Q: Which surface of the target, a GNAT family acetyltransferase from Bacillota, does this nanobody cover?

The target sequence: MEEMDLQKLTFFTEGNTFTGSKTKDWEKGVMLRYLVRPNKEAGELEAFTWKEDLCFDRAAEKNEAHFPLNEEGLSQVQQWLQGEYAAL

The starting nanobody: EVQLLESGGGEVQPGGSLRLSCAASGFTISDYPMSWYRQAPGKQREWVSYILTGGYTSYAESVKGRFTISRDNAKNTLYLQMSSLRAEDTAVYYCAKYTLPGDYGDLYNVELVWGQGTLVTVKP

Modelled complex:
């Protein structure tokens, strides 16, 4: 699965980080990369997107959003990623 | 049938303010992400702002701090409050509804339903 498919809530409550990418325009190099991880102490899902073709640690410019670590917050992360992709 | 009707555009001086409205019918706006886009003469349509079902908002860097997206669920209407307007904000502004997938597995299949647009002209 190389699409912008998101994992189920238990993936995150178990402490796992999800990453992926989605290309919008191959010829112009327009793409969205993303990372979603839990912050159990804050009770949040932390979501990041960036447009550089670099890994999370190397990318210089990232967008960040936080949502509750629950089913509603996971739905909001999915919507956020869709919005970030559509905004490209 | 889904319909989006934008209004509130017009001419303003630099530094002025306008509030755009988008009256929605055929669906409940609080159930979907909603957005504003704009298209300046000779340019591609560009994203301005979105609001998620939970109320999270995001803005293009060029409008951050000057524009505010909101909605009134009782009136089924989306708004864009624009302030500190500049000449580069001149464009046709479009309201758009996202088509959400039925499950979490289809993030890349994002489709938009568009309104007809409302023209905002900021005098030089």
């Amino acid at each position: 699965m190389e699409e912008m498919d998101l994992q189920k809530l238990t993936f995150f409550t178990e402490g796992n980080t999800f990453t992926g990418s989605k290309t919008k325009d191959w010829e112009k190099g327009v793409m969205l990369r993303y990372l979603v991880r839990p912050n159990k102490e804050a009770g949040e899902l932390e979501a990041f997107t960036w447009k550089e073709d670099l890994c999370f640690d190397r990318a210089a410019e990232k967008n960040e959003a936080h949502f509750p670590l629950n089913e509603e917050g996971l739905s909001q992360v999915q919507q956020w990623l869709q919005g970030e992709y559509a905004a490209l | 049938e889904v319909q989006l009707l934008e209004s509130g555009g017009g001419e303003v001086q630099p530094g002025g303010s306008l509030r755009l409205s988008c009256a929605a019918s055929g669906f409940t706006i609080s159930d979907y992400p909603m957005s504003w886009y704009r298209q300046a003469p000779g340019k591609q349509r560009e994203w301005v702002s979105y609001i998620l079902t939970g109320g999270y908002t995001s803005y293009a860097e060029s409008v951050k701090g000057r524009f505010t997206i909101s909605r009134d669920n009782a009136k089924n209407t989306l708004y864009l409050q624009m302030s500190s307007l500049r000449a580069e904000d001149t464009a046709v502004y479009y309201c758009a509804k996202y088509t959400l997938p039925g499950d979490y597995g289809d993030l890349y299949n994002v489709e938009l339903v568009w309104g007809q647009g409302t023209l905002v002209t900021v005098k030089p």

A: Mainly the C-terminal helix, around target Q76 to A87, plus neighbouring strands and the N-terminal loop. Numbering runs sequentially along each chain, not by an antibody scheme. All structures and effects here are computed predictions, with no lab measurement behind them.

Q: Binder P33, in CDR1, rests on target Q79. Is P33V positive, negative or null for predicted affinity?

A: Positive, most likely, and this mutant becomes the parent sequence. Valine also rests on Q79, so the contacts leave the gain unexplained.

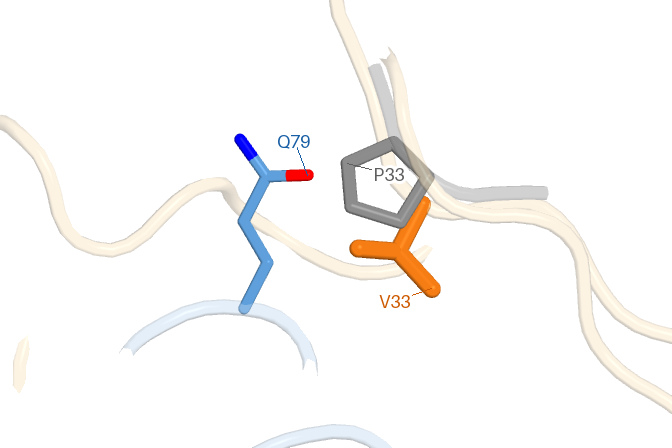
P33V beside target Q79, with the old side chain gray, the new one orange and target residues blue. These views use one predicted model apiece and draw its polar contacts as dashes; the discussion ignores those that don't recur across predictions.

Q: Binder N109, in CDR3, has no lasting contact. Is N109D predicted to bind better?

A: No, predicted comparable, so the parent stays. Aspartate finds no partner either.

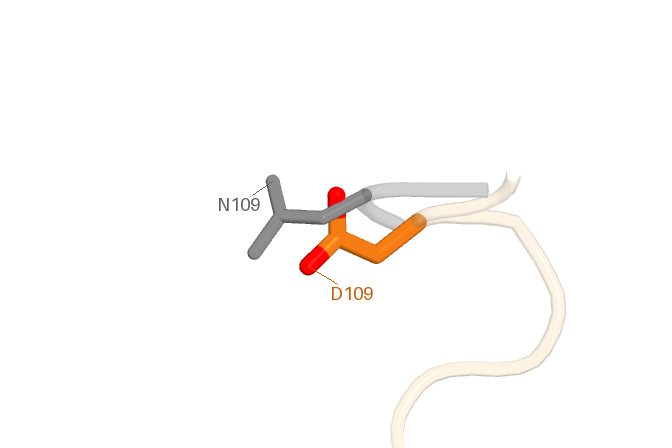
N109D, with no target residue near enough to draw.

Q: Binder Y56 lies against target A65, F67 and W80, and binder P101 against Q78 and Q82. Should Y56I/P101T keep, gain or lose binding?

A: It is expected to lose heavily, with no reliable placement on the target. Losing the aromatic ring or the loop's rigid proline could be responsible.

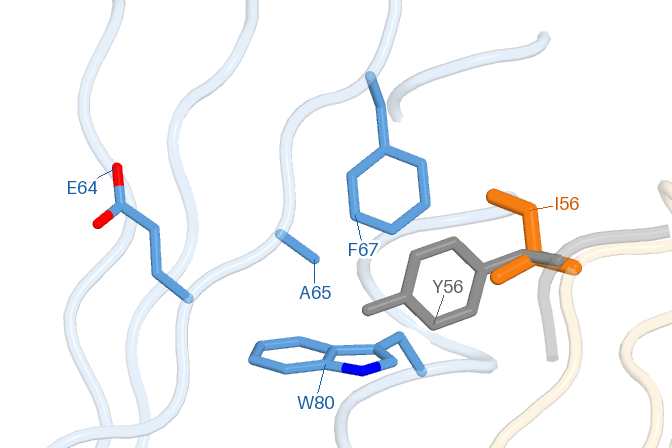
Y56I with target E64, A65, F67 and W80.

Q: Binder D106 has no stable partner. Is D106S a predicted improvement on the parent sequence?

A: No, roughly equal, and it is not kept. Serine grazes target M4, Q78 and Q82, while gains and losses elsewhere in CDR3 may cancel.

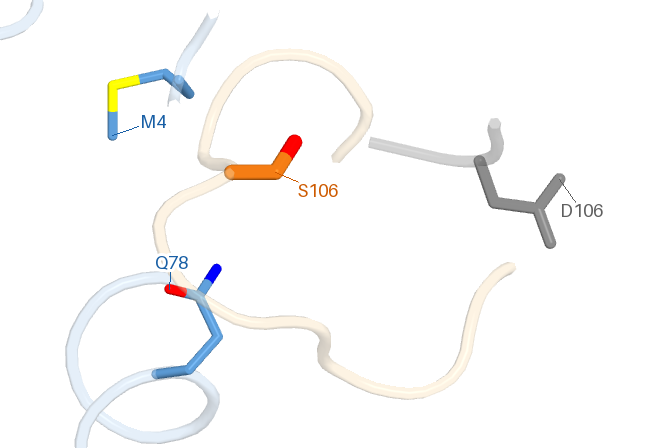
D106S with target M4 and Q78, the old binder overlaid on the new pose.

Q: Binder T53, in CDR2, hydrogen-bonds to target Q76 and Q79. How does T53Y rate for affinity?

A: Strongly negative in the prediction, with no dependable binding position. Tyrosine is probably too large to put its hydroxyl where threonine's sits.

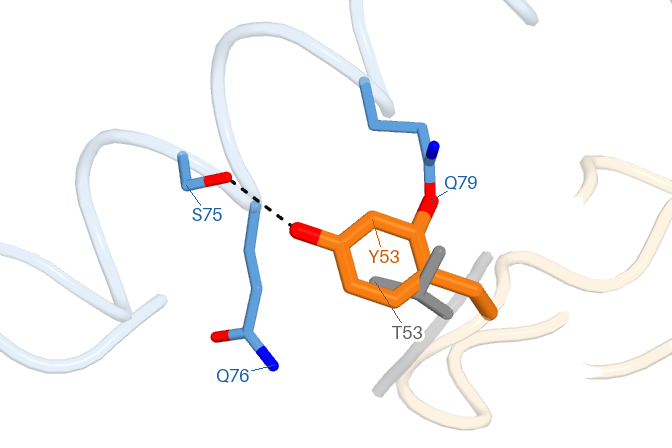
T53Y with target S75, Q76 and Q79.

Q: Binder Y50 hydrogen-bonds to target W80 and E84 and covers G83; binder L100 touches Q79. Is Y50V/L100Q predicted to bind better?

A: No, predicted worse. Valine only brushes W80, glutamine has no firm contact, and the nanobody shifts. Losing tyrosine's reach and hydroxyl is a plausible cause, though neither mutation is isolated.

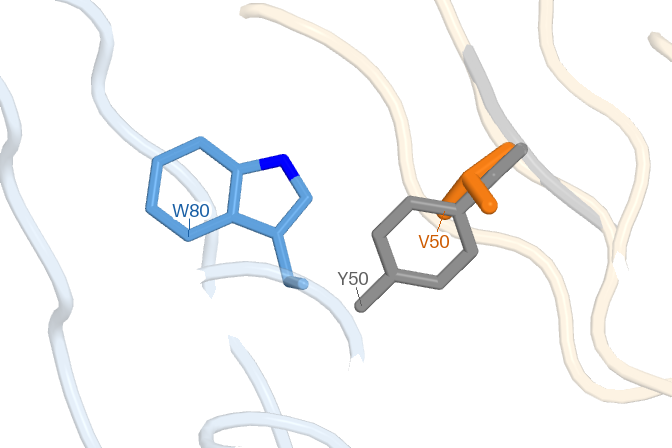
Y50V with target W80, the old binder overlaid on the new pose.

Q: Binder D103, in CDR3, makes no consistent contact. Is D103G expected to keep, gain or lose binding?

A: A gain is predicted, making this the parent sequence. The backbone of binder G103 and G105 now hydrogen-bonds to target Q78, and that of binder Y104 to Q82. Shedding the aspartate may let the loop settle against the helix.

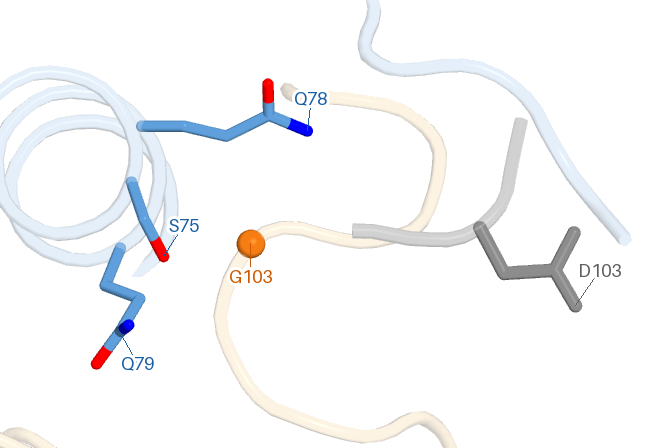
D103G with target S75, Q78 and Q79, the old binder overlaid on the new pose.

Q: Binder L52 sits against target F67, Q79 and W80, binder L100 grazes E2, and binder V110 meets Q82. Is L52G/L100M/V110L a predicted improvement?

A: No, a step backward. The nanobody sits differently: L110 still meets Q82, but G52 and M100 hold nothing. Removing leucine from the aromatic patch may be the cost, though the effects are entangled.

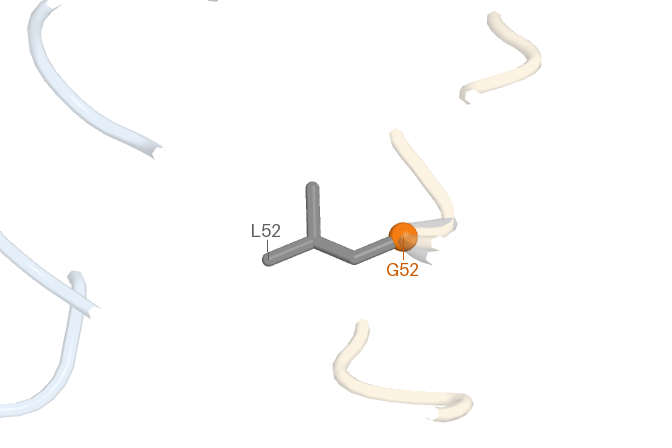
L52G, the old binder overlaid on the new pose, with no target residue near enough to draw.

Q: Binder Y108 contacts target K22, Y34 and Y85, hydrogen-bonding to Y34. Binder L100 grazes E2, and N109 is unengaged. How does L100P/Y108F/N109D rate for predicted affinity?

A: Positive, most likely, and all three enter the parent sequence. F108 keeps that packing and adds target L81, while P100 brushes Q82 and D109 brushes K22. Phenylalanine may suit this largely hydrophobic pocket and proline may stiffen the loop, but this mutant cannot apportion credit.

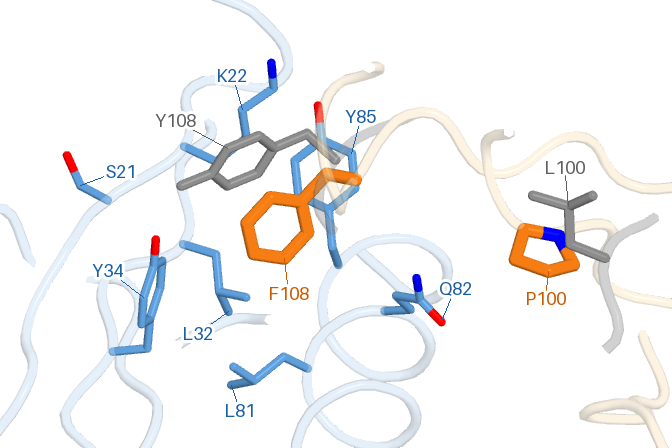
Y108F and L100P with target S21, K22, L32, Y34, L81, Q82 and Y85.

Q: Binder L52 and Y56 both lean on target F67 and W80. Is L52Y/Y56I predicted to bind better?

A: No, predicted far worse, with no trustworthy pose. A ring at 52 apparently cannot replace the one at 56, and may itself crowd the helix.

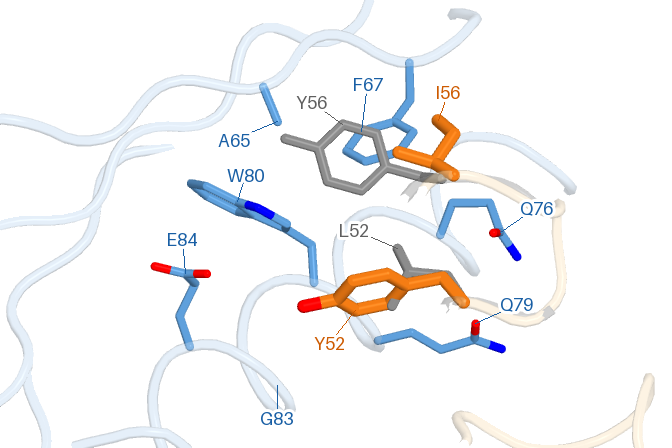
L52Y/Y56I overlaid on the earlier pose, with target A65, F67, Q76, Q79, W80, G83 and E84.

Q: Binder V110 touches target Q82. Should V110L alone keep, gain or lose binding?

A: It is expected to keep it, and valine stays. Leucine also touches Q82, suggesting that the earlier L52G/L100M/V110L setback stems from its other mutations.

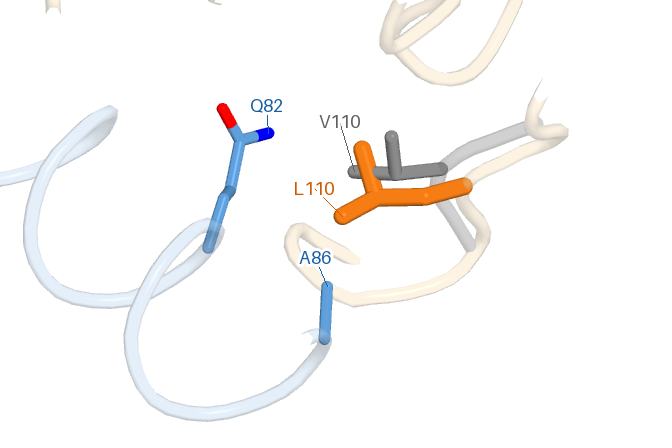
V110L with target Q82 and A86.

Q: Binder T53 presses on target Q79 besides bonding to it and Q76. Is T53S a predicted improvement?

A: No, roughly equal, so threonine stays. Serine loses the packing but retains the hydrogen bonds, suggesting that the hydroxyl matters more than the methyl.

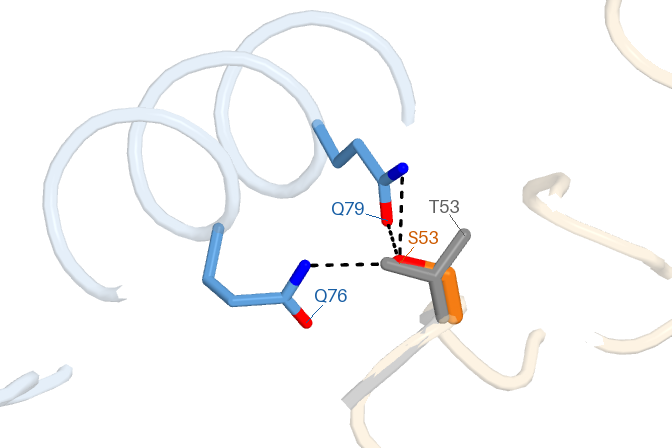
T53S with target Q76 and Q79.

Q: Binder F108 nestles among target K22, Y34, L81 and Y85. How does the reversal F108Y rate for affinity?

A: Strongly negative in the prediction. Tyrosine leaves the pocket for target E3, the pose shifts, and binder D106 loses its salt bridge to K22. Tyrosine occupies this pocket in an earlier parent, so its hydroxyl may be unwelcome specifically in the loop carrying P100 and D109.

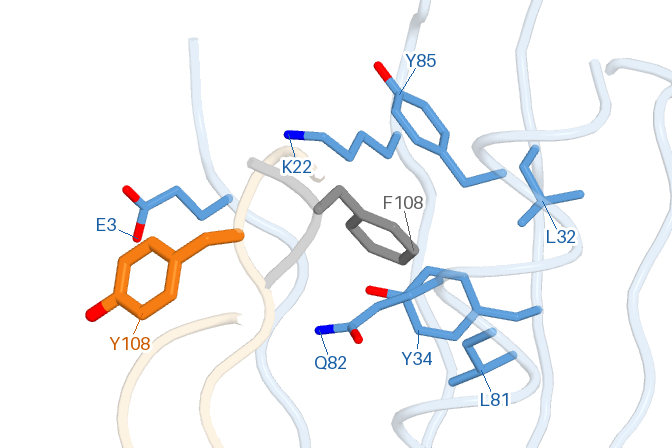
F108Y with target E3, K22, L32, Y34, L81, Q82 and Y85.

Q: Binder T53 bonds to target Q76 and Q79, and binder Y56 covers A65, F67 and W80. Is T53L/Y56L predicted to bind better?

A: No, predicted far worse. L53 keeps the packing and backbone bond to Q79 but cannot make side-chain hydrogen bonds, and L56 reaches only F67. Binder G54 also loses its bond to Q76. Either mutation could account for the drop.

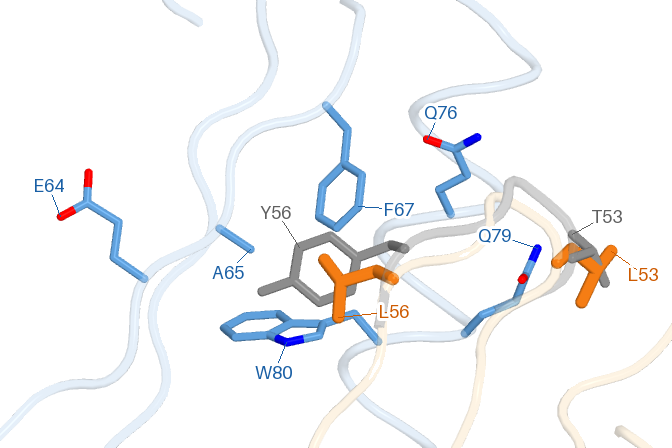
T53L/Y56L with target E64, A65, F67, Q76, Q79 and W80.

Q: Binder D31, in CDR1, has no regular partner, while Y98, in CDR3, lies on target G83 and A86. Should D31S/Y98L keep, gain or lose binding?

A: It is expected to gain, and becomes the parent sequence. S31 remains unengaged, L98 meets target Q82, and binder F108 now reaches target L32. The smaller leucine may let CDR3 seat more closely, though removing a negative charge near an acidic target could also help.

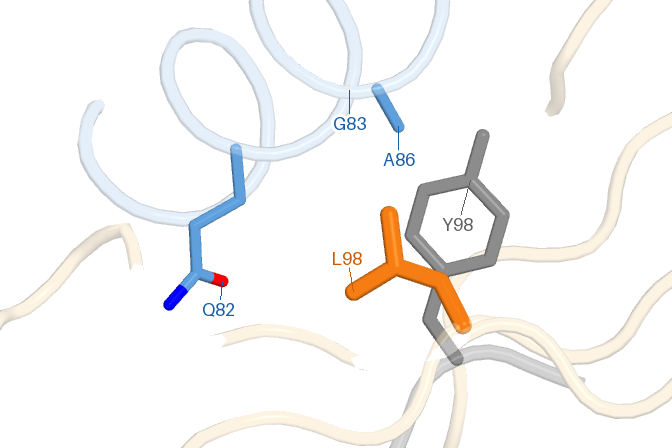
Y98L with target Q82, G83 and A86.

Q: Binder G103 now skims target E2, E3 and M4. Is G103K a predicted improvement?

A: No, roughly equal, and glycine stays. Lysine rests on E2 without a salt bridge. This hints that the earlier gain here owes more to removing aspartate than to glycine itself.

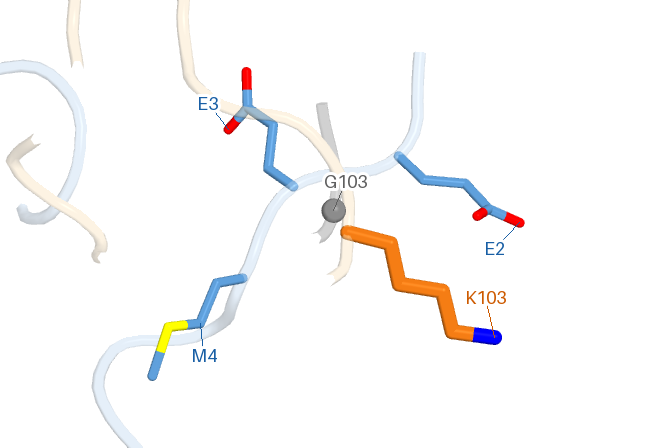
G103K with target E2, E3 and M4.

Q: Which design comes out best overall?

A: The one carrying D31S/P33V/Y98L/L100P/D103G/Y108F/N109D. It is predicted to bind far better than the start, with a confidently modelled interface.

Its sequence: EVQLLESGGGEVQPGGSLRLSCAASGFTISSYVMSWYRQAPGKQREWVSYILTGGYTSYAESVKGRFTISRDNAKNTLYLQMSSLRAEDTAVYYCAKLTPPGGYGDLFDVELVWGQGTLVTVKP

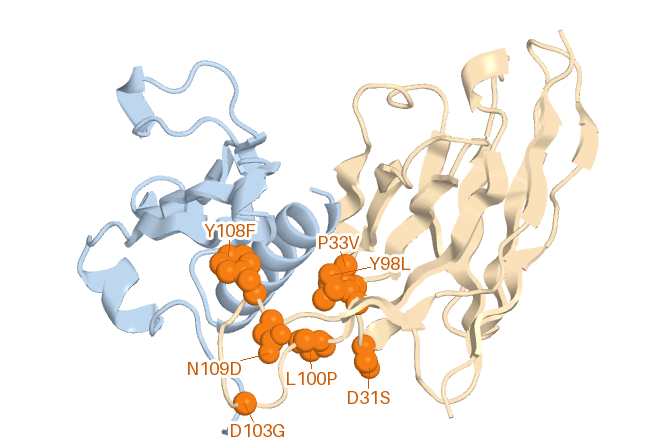
The final complex, with the target pale blue, the binder pale orange and side chains that differ from the start as orange spheres.

Q: What does this target want from a binder?

A: The predictions favor gripping the C-terminal helix with both CDR2 and CDR3. In CDR2, they favor a small hydroxyl side chain at 53 for target Q76 and Q79. They also favor Y50 for target W80 and E84, and L52 and Y56 over the F67 and W80 patch, although that evidence comes from combined mutations.

In CDR3, they favor phenylalanine at 108, in the pocket lined by target L32, Y34, L81 and Y85. Around it, binder D106 pairs with target K22, and aliphatic side chains at 98, 107 and 110 surround Q82. Glycine or lysine serves at 103, and in CDR1 valine is preferred to proline at 33.

They argue against bulk at binder 53, smaller side chains at 50, 52 or 56, aspartate at 103, and tyrosine at 108 once the loop carries P100 and D109.